The binder covers a patch of β-strands and surrounding loops on an archaeal cupin type-2 domain-containing protein. It is a nanobody of 120 residues that reaches this surface through its three binding loops, CDR1, CDR2 and CDR3. Every structure and every verdict on binding here comes from computation, not experiment.

Target sequence: MRTDTEVYNVNDILEIMSKDGDWCCTFLQSRSMDAGVLRLKPGEDDPQSPHVNDEIYYIIKGDGFITIEGKDVPIKEGSVIFVPAKAKHKFHSNTKELIALYIFAGRDEDITS

Starting nanobody: QVQLQESGGGLVQAGGSLRLSCAASGSPLKIPAMGWYRQAPGKEREQVAGIDSFGNTVYADSVKGRFTISRDNDTVYLQMNSLKPEDTAVYYCAASNFPDPELPEGKAYWGQGTQVTVSS

A model of the two together, with the target as the first chain:
Amino acid sequence: MRTDTEVYNVNDILEIMSKDGDWCCTFLQSRSMDAGVLRLKPGEDDPQSPHVNDEIYYIIKGDGFITIEGKDVPIKEGSVIFVPAKAKHKFHSNTKELIALYIFAGRDEDITS
Amino acid sequence: QVQLQESGGGLVQAGGSLRLSCAASGSPLKIPAMGWYRQAPGKEREQVAGIDSFGNTVYADSVKGRFTISRDNDTVYLQMNSLKPEDTAVYYCAASNFPDPELPEGKAYWGQGTQVTVSS
């Protein structure tokens, strides 16, 4: 695993995403987490499925809603969203570009059972 | 620009086994998620299996217990055991920049496909 400190800038990540035409970029992969940035234009479908592990979103830009297990929750710049493992969720109803940092937890398999 | 190269398809009798392989290139980072879709004639494409960078896996109900996905860096494998005629399809390797083993069909990179035919 890497032992070095790494520093990223979201604007550099967004620039890469624009050049490649990607809706997201996972820029950090460690033993215990993946981190990245996603960007959804107004009306763009959020294609996410329930994830097997816990996750956090931080809203960098925009506002709208996230549905979590059928309940709509308003979000805006600065919102931090915890989504527990296997919970169904979907961002929607953003009227402007929605940009979020995501952090996905790793597998429990590294924990001795 | 992610490029995917599939291999391992072919003709097999029911009850037999095949192993598909798919190598990814053109990504500066480990691909967050990889998987396999299939499309039988006249049917919609469906995800068969997926695996993320942590090794979390998902499977279609129709293949659970018979198919096993695994990966070694950016090469993904699909071990297909106890094959049935209804497994006959073109199998597509898929890759995603999002770390979800349920690959988003509309936002994934795709291989050219490899034919699997299971005779009775």
């Amino acid at each position: 695993m890497r032992t070095d400190t790494e520093v990223y800038n979201v604007n550099d990540i967004l620039e890469i995403m624009s050049k490649d035409g990607d809706w997201c970029c996972t820029f950090l992969q460690s033993r215990s987490m993946d981190a990245g940035v996603l960007r959804l234009k107004p009306g763009e479908d959020d294609p996410q499925s329930p994830h097997v592990n816990d996750e956090i979103y931080y809203i960098i830009k925009g506002d709208g809603f996230i549905t979590i297990e059928g309940k709509d929750v308003p979000i805006k710049e600065g919102s931090v969203i915890f989504v527990p493992a296997k919970a169904k969720h979907k961002f929607h109803s953003n009227t402007k570009e929605l940009i979020a940092l995501y952090i996905f937890a790793g597998r429990d398999e590294d924990i001795t059972s | 620009q992610v490029q995917l190269q599939e291999s391992g398809g072919g003709l097999v009798q029911a009850g037999g086994s095949l192993r598909l392989s798919c190598a990814a290139s053109g990504s500066p980072l480990k691909i967050p998620a990889m998987g396999w879709y299939r499309q039988a004639p006249g049917k919609e494409r469906e995800q068969v299996a997926g695996i993320d960078s942590f090794g979390n896996t998902v499977y279609a109900d129709s293949v659970k217990g018979r198919f096993t996905i695994s990966r070694d860096n950016d090469t993904v494998y699909l071990q297909m055991n106890s094959l049935k005629p209804e497994d006959t399809a073109v199998y597509y390797c898929a890759a995603s920049n999002f770390p979800d083993p349920e690959l988003p069909e509309g936002k994934a990179y795709w291989g050219q496909g490899t034919q699997v035919t299971v005779s009775s």

Residues are numbered sequentially along each chain, not by an antibody scheme. Replaced residues always belong to the binder, and the partners they touch belong to the target. Each variant is made from, and compared with, the best design so far.

Problem: In CDR3, Pro99 rests against the target's Asp34, Tyr102 and Phe104, while Glu102 hydrogen-bonds to Ser49. Are P99Y and E102T together predicted to impair binding?

Solution: Yes, predicted binding is impaired, and the starting design stays. The variant cannot be placed reliably on the target. Tyrosine may be too bulky for the proline's niche, but either replacement could be responsible.

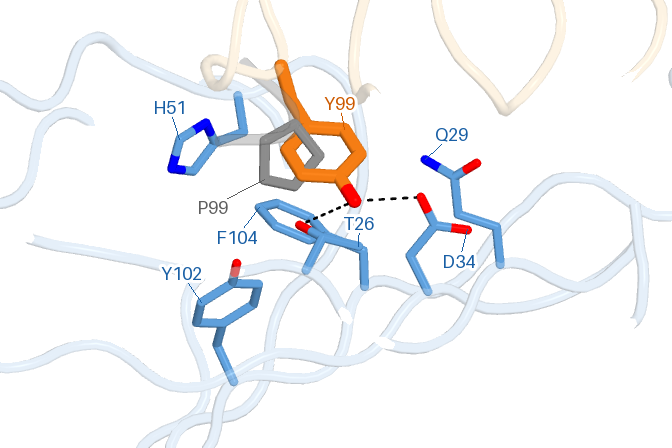
P99Y near the target's Asp34, Tyr102 and Phe104, with the old side chain gray, the new one orange and target residues blue. Each close-up shows one of several predicted models, with close polar atoms joined by dashes; some don't hold up in repeat predictions, and the text doesn't count them.

Problem: Leu29 in CDR1 touches the target's Phe27. Asp100 in CDR3 lies against His51 and hydrogen-bonds to the Ser49 backbone. For predicted binding, is the L29Y, D100G variant an upgrade or a downgrade?

Solution: An upgrade in the model, and both replacements are carried forward. Tyr29 spreads over Ile16, Cys25 and Phe27, while Gly100 only grazes His51 and Asn53. The binder's Phe98 also reaches Leu38, its Asn56 gains a hydrogen bond to Arg107, and its Glu102 switches from Ser49 to His51. Covering more nonpolar surface with a ring plausibly helps, though the two effects cannot be separated.

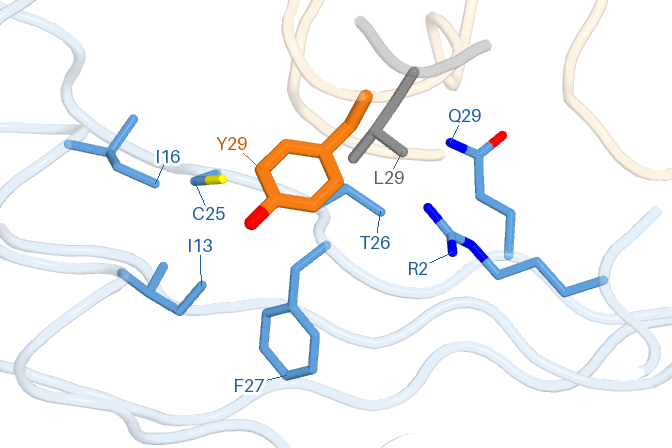
L29Y beside the target's Ile16, Cys25 and Phe27.

Problem: Pro32 in CDR1 sits against the target's Thr26. For P32V, what is the direction of any predicted change in binding?

Solution: No clear change is predicted, so proline stays. Val32 touches Thr26 and Gln29. The binder's Lys30 trades its backbone hydrogen bond to Gln29 for salt bridges with Asp20 and Asp22, while its Asn97 bonds to the Cys24 backbone instead of Asp22 and its Tyr29 leaves Cys25. Gains and losses seem to cancel.

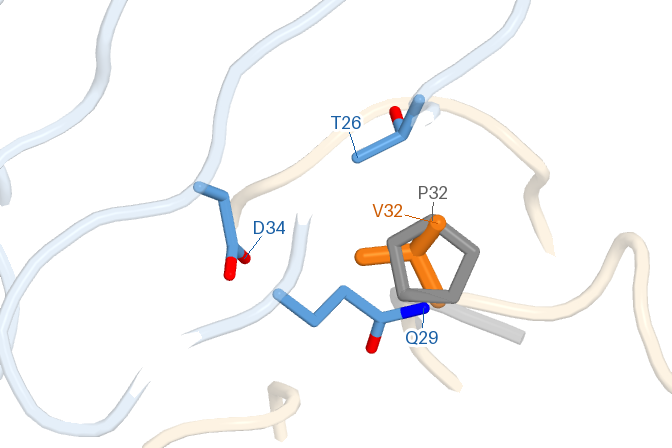
P32V with the target's Thr26, Gln29 and Asp34.

Problem: Phe54 in CDR2 covers the target's Arg31 through Asp34, plus Ala105 and Gly106. Tyr109 in CDR3 hydrogen-bonds to Asp22. Are F54L and Y109F expected to make the binder stickier?

Solution: No, it is predicted to be less sticky, and both are dropped. Leu54 reaches only Ser32 and Met33, and Phe109, lacking a hydroxyl, scarcely meets Asp22. Both the reduced coverage and the missing hydrogen bond could contribute.

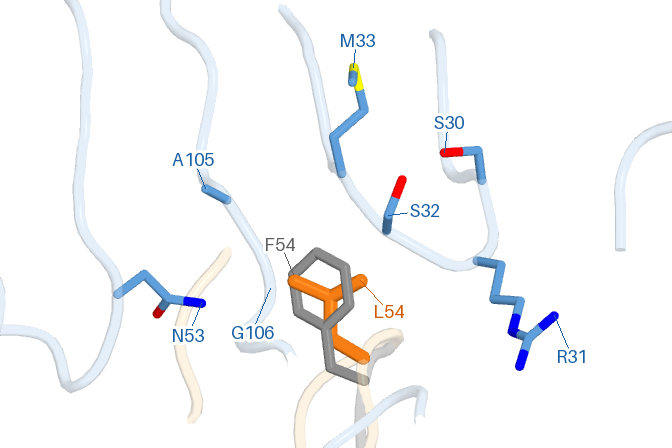
F54L near the target's Arg31, Ser32, Met33 and Ala105.

Problem: Asn56 in CDR2 touches the target's Val52 and hydrogen-bonds to Arg107. Lys107 in CDR3 lies along Trp23 and Pro47 and forms a salt bridge with Glu44. Is the N56T, K107R variant predicted to bind more strongly?

Solution: No, it appears comparable, and neither is kept. Thr56 gives up its old partners for a hydrogen bond to Asp110. The binder's new arginine preserves the lysine's contacts and adds a hydrogen bond to the Asp45 backbone. Either long, positive side chain seems to suit the site beside Glu44.

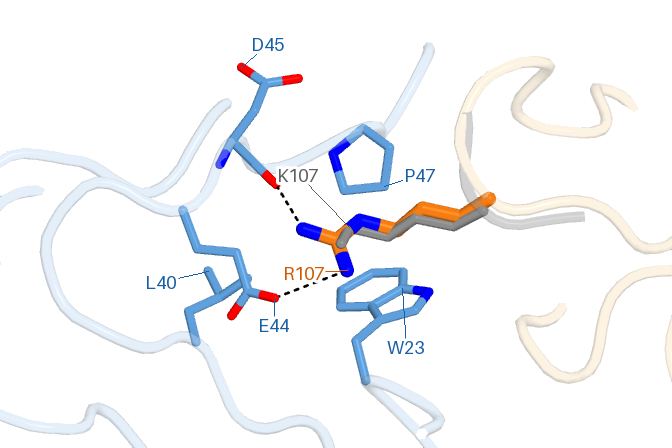
K107R among the target's Trp23, Glu44, Asp45 and Pro47.

Problem: Pro28 in CDR1 has no steady partner, while the binder's Glu102 now hydrogen-bonds to His51 and the Val52 backbone. Do P28I and E102R give better predicted affinity than the best design so far?

Solution: Yes, predicted affinity is better, and both are carried forward. Ile28 meets Ile16, and Arg102 lies against Ser49 without the glutamate's hydrogen bonds. The binder's Phe54 loses Ala105 and its Pro99 loses Asp34. The new nonpolar contact may help, as may removing a negative charge near an acidic target, but neither is tested alone.

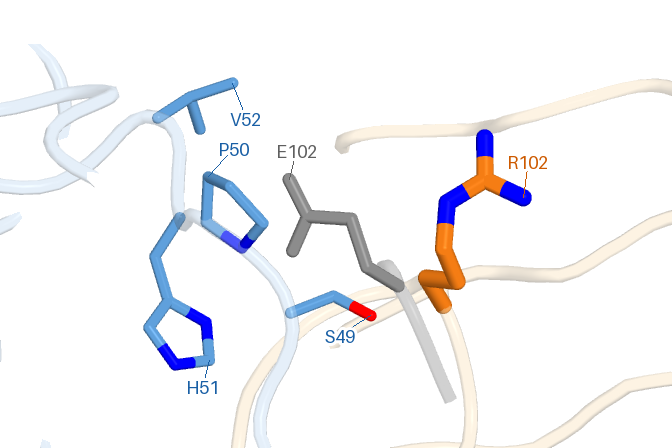
E102R by the target's Ser49, Pro50, His51 and Val52.

Problem: The binder's Tyr29 now touches Ile13, Cys25 and Phe27, and its Pro99 touches Tyr102 and Phe104. Are Y29S and P99D predicted to impair binding?

Solution: Yes, predicted binding is severely impaired, and both are discarded. No trustworthy bound arrangement emerges. Serine is too small to cover the nonpolar patch, and aspartate would bring a charge up against aromatic rings, so either could account for the loss.

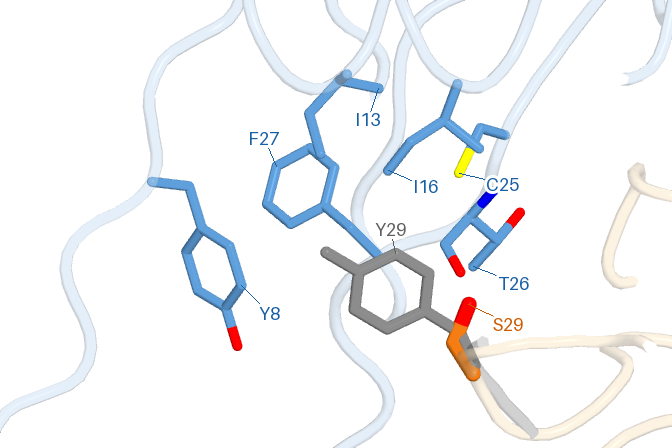
Y29S, laid onto the earlier design's pose, near the target's Ile13, Cys25 and Phe27.

Problem: The binder's Tyr29 lies on Ile13, Cys25 and Phe27, and Ser53 in CDR2 hydrogen-bonds to Asp34. For predicted binding, is the Y29F, S53T variant an upgrade or a downgrade?

Solution: A predicted downgrade, so tyrosine and serine remain. Phe29 touches Ile16, Cys25 and Phe27, while Thr53 keeps the Asp34 bond and adds contact with Gln29. With so much preserved, the contacts do not explain the decline.

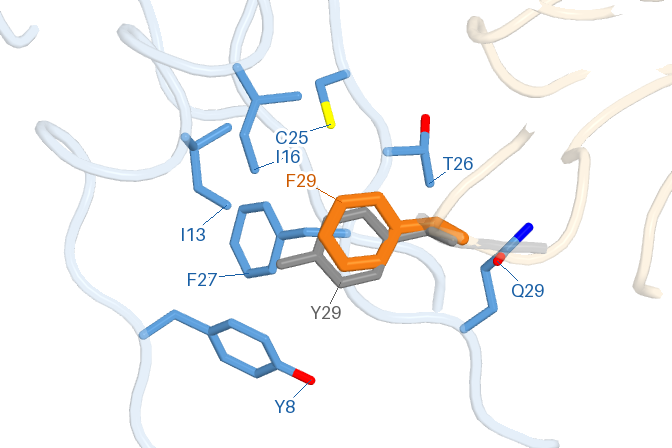
Y29F with the target's Ile13, Ile16, Cys25 and Phe27.

Problem: The binder's Tyr109 leans on the target's Asp22 and hydrogen-bonds to it. For Y109W, in which direction does predicted binding move, if at all?

Solution: Downward: modelled binding deteriorates, and tyrosine stays. Trp109 still touches Asp22 but makes no hydrogen bond. As with Y109F, the likely lesson is that a ring alone cannot substitute for a hydroxyl placed beside this carboxylate.

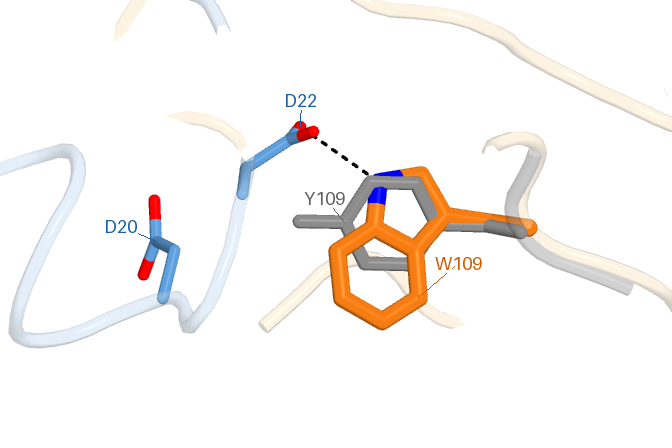
Y109W near the target's Asp20 and Asp22.

Problem: Phe98 in CDR3 occupies a pocket lined by the target's Trp23, Cys24, Leu38, Gln48, His51, Tyr102 and Phe104. Is F98L expected to make the binder stickier?

Solution: No, the prediction is less sticky, and phenylalanine is retained. Leu98 stays in the pocket but loses Leu38 and Phe104. It probably fills this ring-lined space less completely.

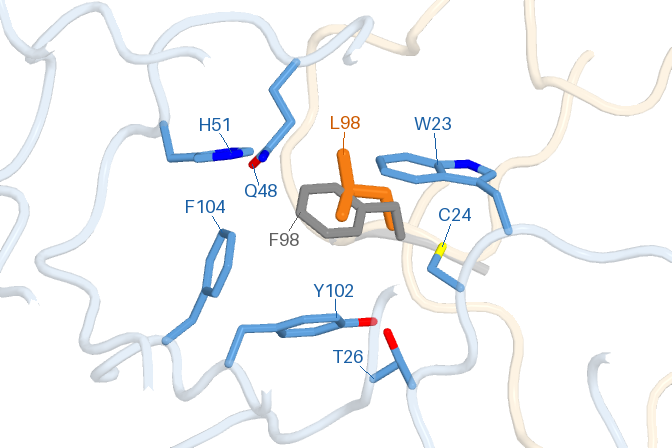
F98L among the target's Trp23, His51, Tyr102 and Phe104.

Problem: The binder's Pro32 touches Thr26, and its Phe98 fills the pocket between Trp23 and Phe104. Is the P32Y, F98W variant predicted to bind more strongly?

Solution: No, it is predicted to bind far more weakly and is set aside. The modelling finds no dependable way to seat it. Both side chains grow, so crowding is a reasonable guess, though which site suffers is unknown.

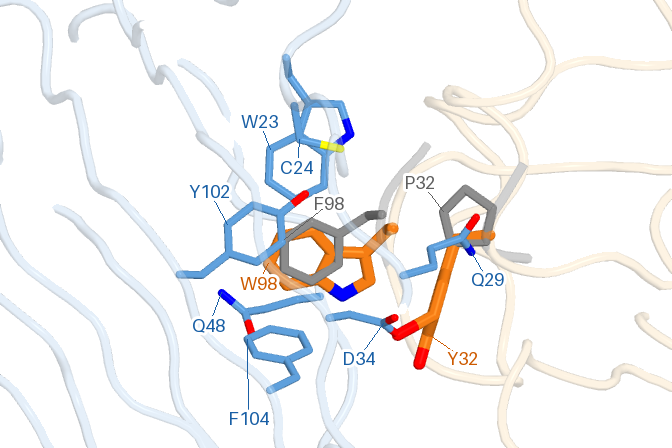
F98W and P32Y with the target's Trp23, Gln29, Asp34, Tyr102 and Phe104.

Problem: Pro101 in CDR3 makes no lasting contact with the target. Does P101N give better predicted affinity than the best design so far?

Solution: Yes, computed affinity improves, and P101N is carried forward. Asn101 has no steady partner either, although the binder's Phe54 regains Ala105. Removing proline's backbone constraint may let the loop settle better, but the contacts offer little explanation.

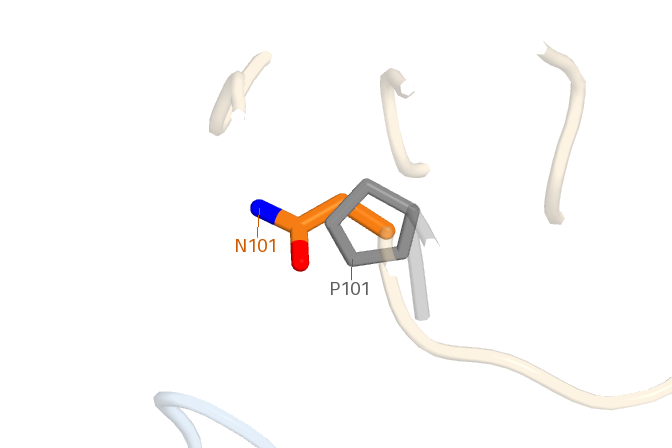
P101N, with no target residue close enough to be drawn.

Problem: The binder's Asn56 touches Val52 and hydrogen-bonds to Arg107, while Pro104 in CDR3 rests on Pro47. Are N56D and P104K predicted to impair binding?

Solution: Yes, predicted binding is greatly impaired, and neither is kept. The variant has no reliable placement. Aspartate might be repelled by the target's nearby Asp110, or lysine might disturb the proline-to-proline fit; this pair cannot tell us which.

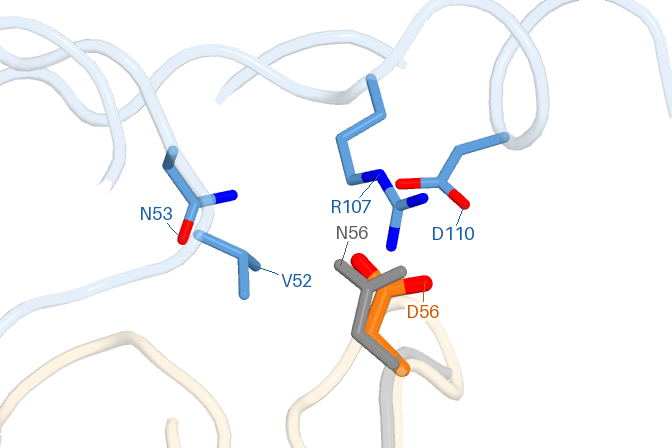
N56D, laid onto the earlier design's pose, near the target's Val52, Arg107 and Asp110.

Problem: Ile31 in CDR1 only brushes the target's Gln29. For predicted binding, is I31T an upgrade or a downgrade?

Solution: A large predicted downgrade, so isoleucine stays. Thr31 brushes Gln29 just as lightly, but other binder residues shift. Tyr29 leaves Phe27 for Ile16 and Asp20, Lys30 loses its backbone bond to Gln29, and Asn97 loses its bond to Asp22. This suggests that isoleucine supports the loop's shape from within.

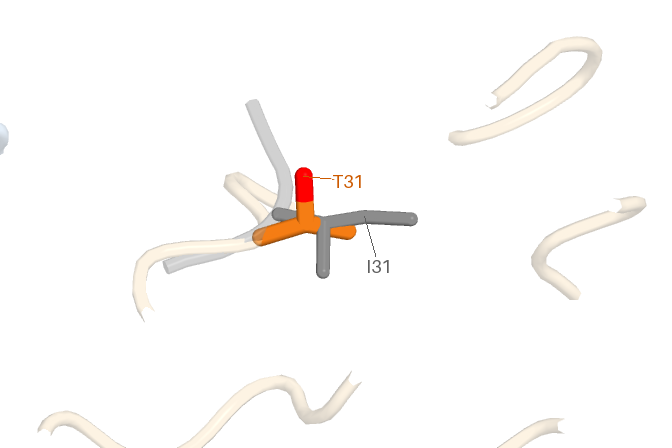
I31T, with no target residue near enough to be shown.

Problem: The binder's Phe54 spans Arg31 through Asp34, Ala105, Gly106 and Asp110, and its Pro104 meets Pro47. For F54V with P104E, what is the direction of any predicted change in binding?

Solution: Downward: predicted binding deteriorates, and both are dropped. Val54 touches only Arg107, and Glu104 hardly reaches Pro47 or Ser49. The binder's Asn56 and Arg102 also lose contact with Val52 and Ser49, respectively. As with F54L, a smaller side chain seems unable to cover this broad site, though P104E may share the blame.

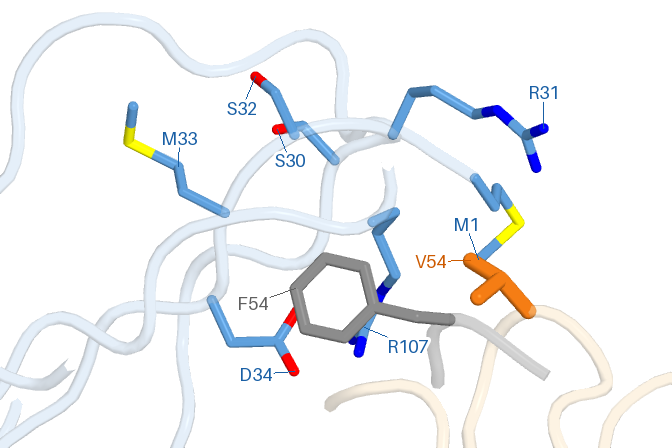
F54V near the target's Arg31, Met33, Asp34 and Arg107.

Problem: Asn97 in CDR3 hydrogen-bonds to the target's Asp22 and, through its backbone, to Thr26. Is N97R expected to make the binder stickier?

Solution: No, it is modelled as less sticky, and asparagine remains. Arg97 keeps the Thr26 link, touches Cys25 and forms salt bridges with Asp20 and Asp22, but the binder's Lys30 loses its backbone bond to Gln29. The long side chain may displace CDR1, and exposed salt bridges often gain little because water competes for the charges.

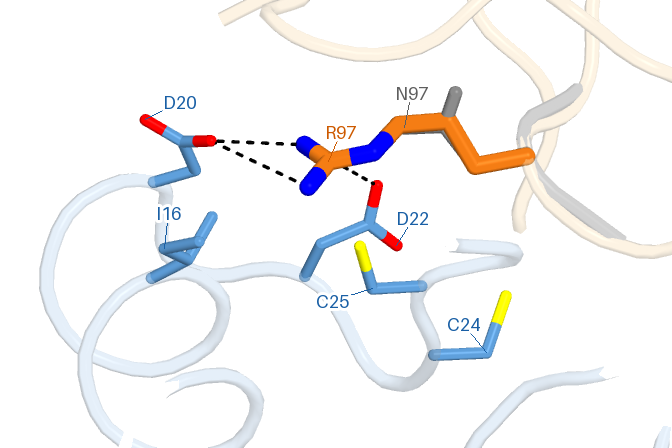
N97R by the target's Asp20, Asp22 and Cys25.

Problem: The binder's Asn97 bonds to Asp22 and Thr26, while its Gly100 just skims His51. Is the N97L, G100N variant predicted to bind more strongly?

Solution: No, it appears comparable, and neither is adopted. Leu97 touches Asp22 without a hydrogen bond and keeps the backbone link to Thr26. Asn100 lies against His51 and bonds to the Ser49 and Pro50 backbones, but the binder's Phe98 loses Leu38 and His51. The new bonds may merely offset the losses.

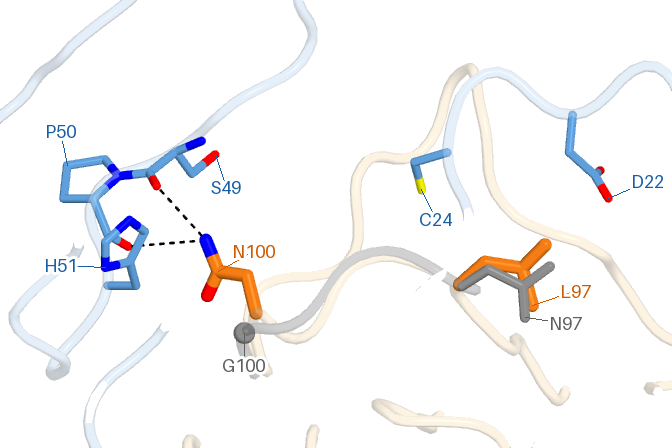
N97L and G100N with the target's Asp22, Ser49, Pro50 and His51.

Problem: The binder's Gly100 makes only glancing contact with His51, and Ala108 in CDR3 has no steady partner. Do G100N and A108V give better predicted affinity than the best design so far?

Solution: No, predicted affinity is about equal, and neither is kept. Val108 makes no lasting contact. Asn100 again bonds to the Ser49 and Pro50 backbones, and the binder's Phe98 again loses Leu38 and His51. The repeat suggests that asparagine gains its bonds at the expense of the pocket.

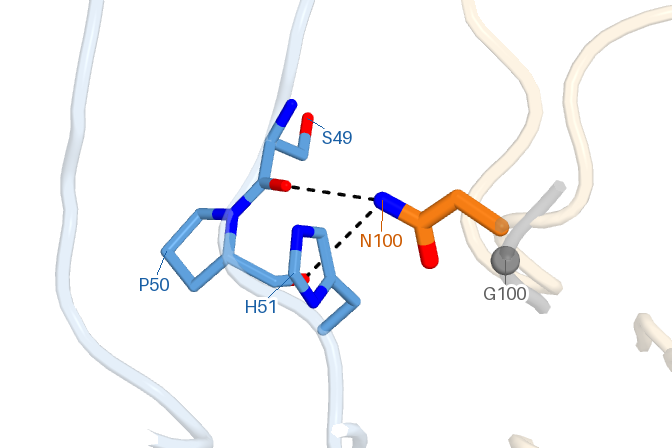
G100N beside the target's Ser49, Pro50 and His51.

The best design overall carries P28I, L29Y, D100G, P101N and E102R. It is predicted to bind far better than the starting nanobody, with moderate confidence in the modelled interface.

Final nanobody: QVQLQESGGGLVQAGGSLRLSCAASGSIYKIPAMGWYRQAPGKEREQVAGIDSFGNTVYADSVKGRFTISRDNDTVYLQMNSLKPEDTAVYYCAASNFPGNRLPEGKAYWGQGTQVTVSS

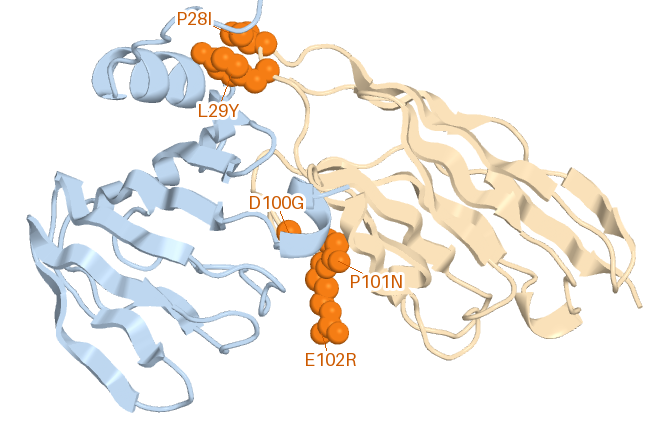
The whole final complex, with the target pale blue, the binder pale orange and the side chains that differ from the start as orange spheres.

The predictions favor a binder anchored by aromatic side chains. Its Phe98 fills the pocket around the target's Trp23, Tyr102 and Phe104, with Pro99 alongside. Its Phe54 covers the stretch from Arg31 to Asp34, and its Tyr29 lies over Cys25 and Phe27 while Ile28 reaches Ile16. The evidence is cleanest at position 98, since the other sites were changed only in pairs.

Around these anchors, the models favor a hydroxyl on the binder's Tyr109 for the target's Asp22, and retain Ser53 for Asp34 and lysine at position 107 for Glu44, where arginine also seems acceptable. They prefer isoleucine at binder position 31 and asparagine over proline at 101, although neither residue makes much contact. The improved designs also shed the acidic side chains at binder positions 100 and 102.

The predictions argue against shrinking the aromatic anchors, making position 31 polar or putting arginine at 97. Variants that replace the binder's Pro99 or Pro104, or enlarge both positions 32 and 98, also fare poorly, although the individual causes remain uncertain. On this surface, extra hydrogen bonds and salt bridges bring no predicted gain when they come at the cost of the existing fit.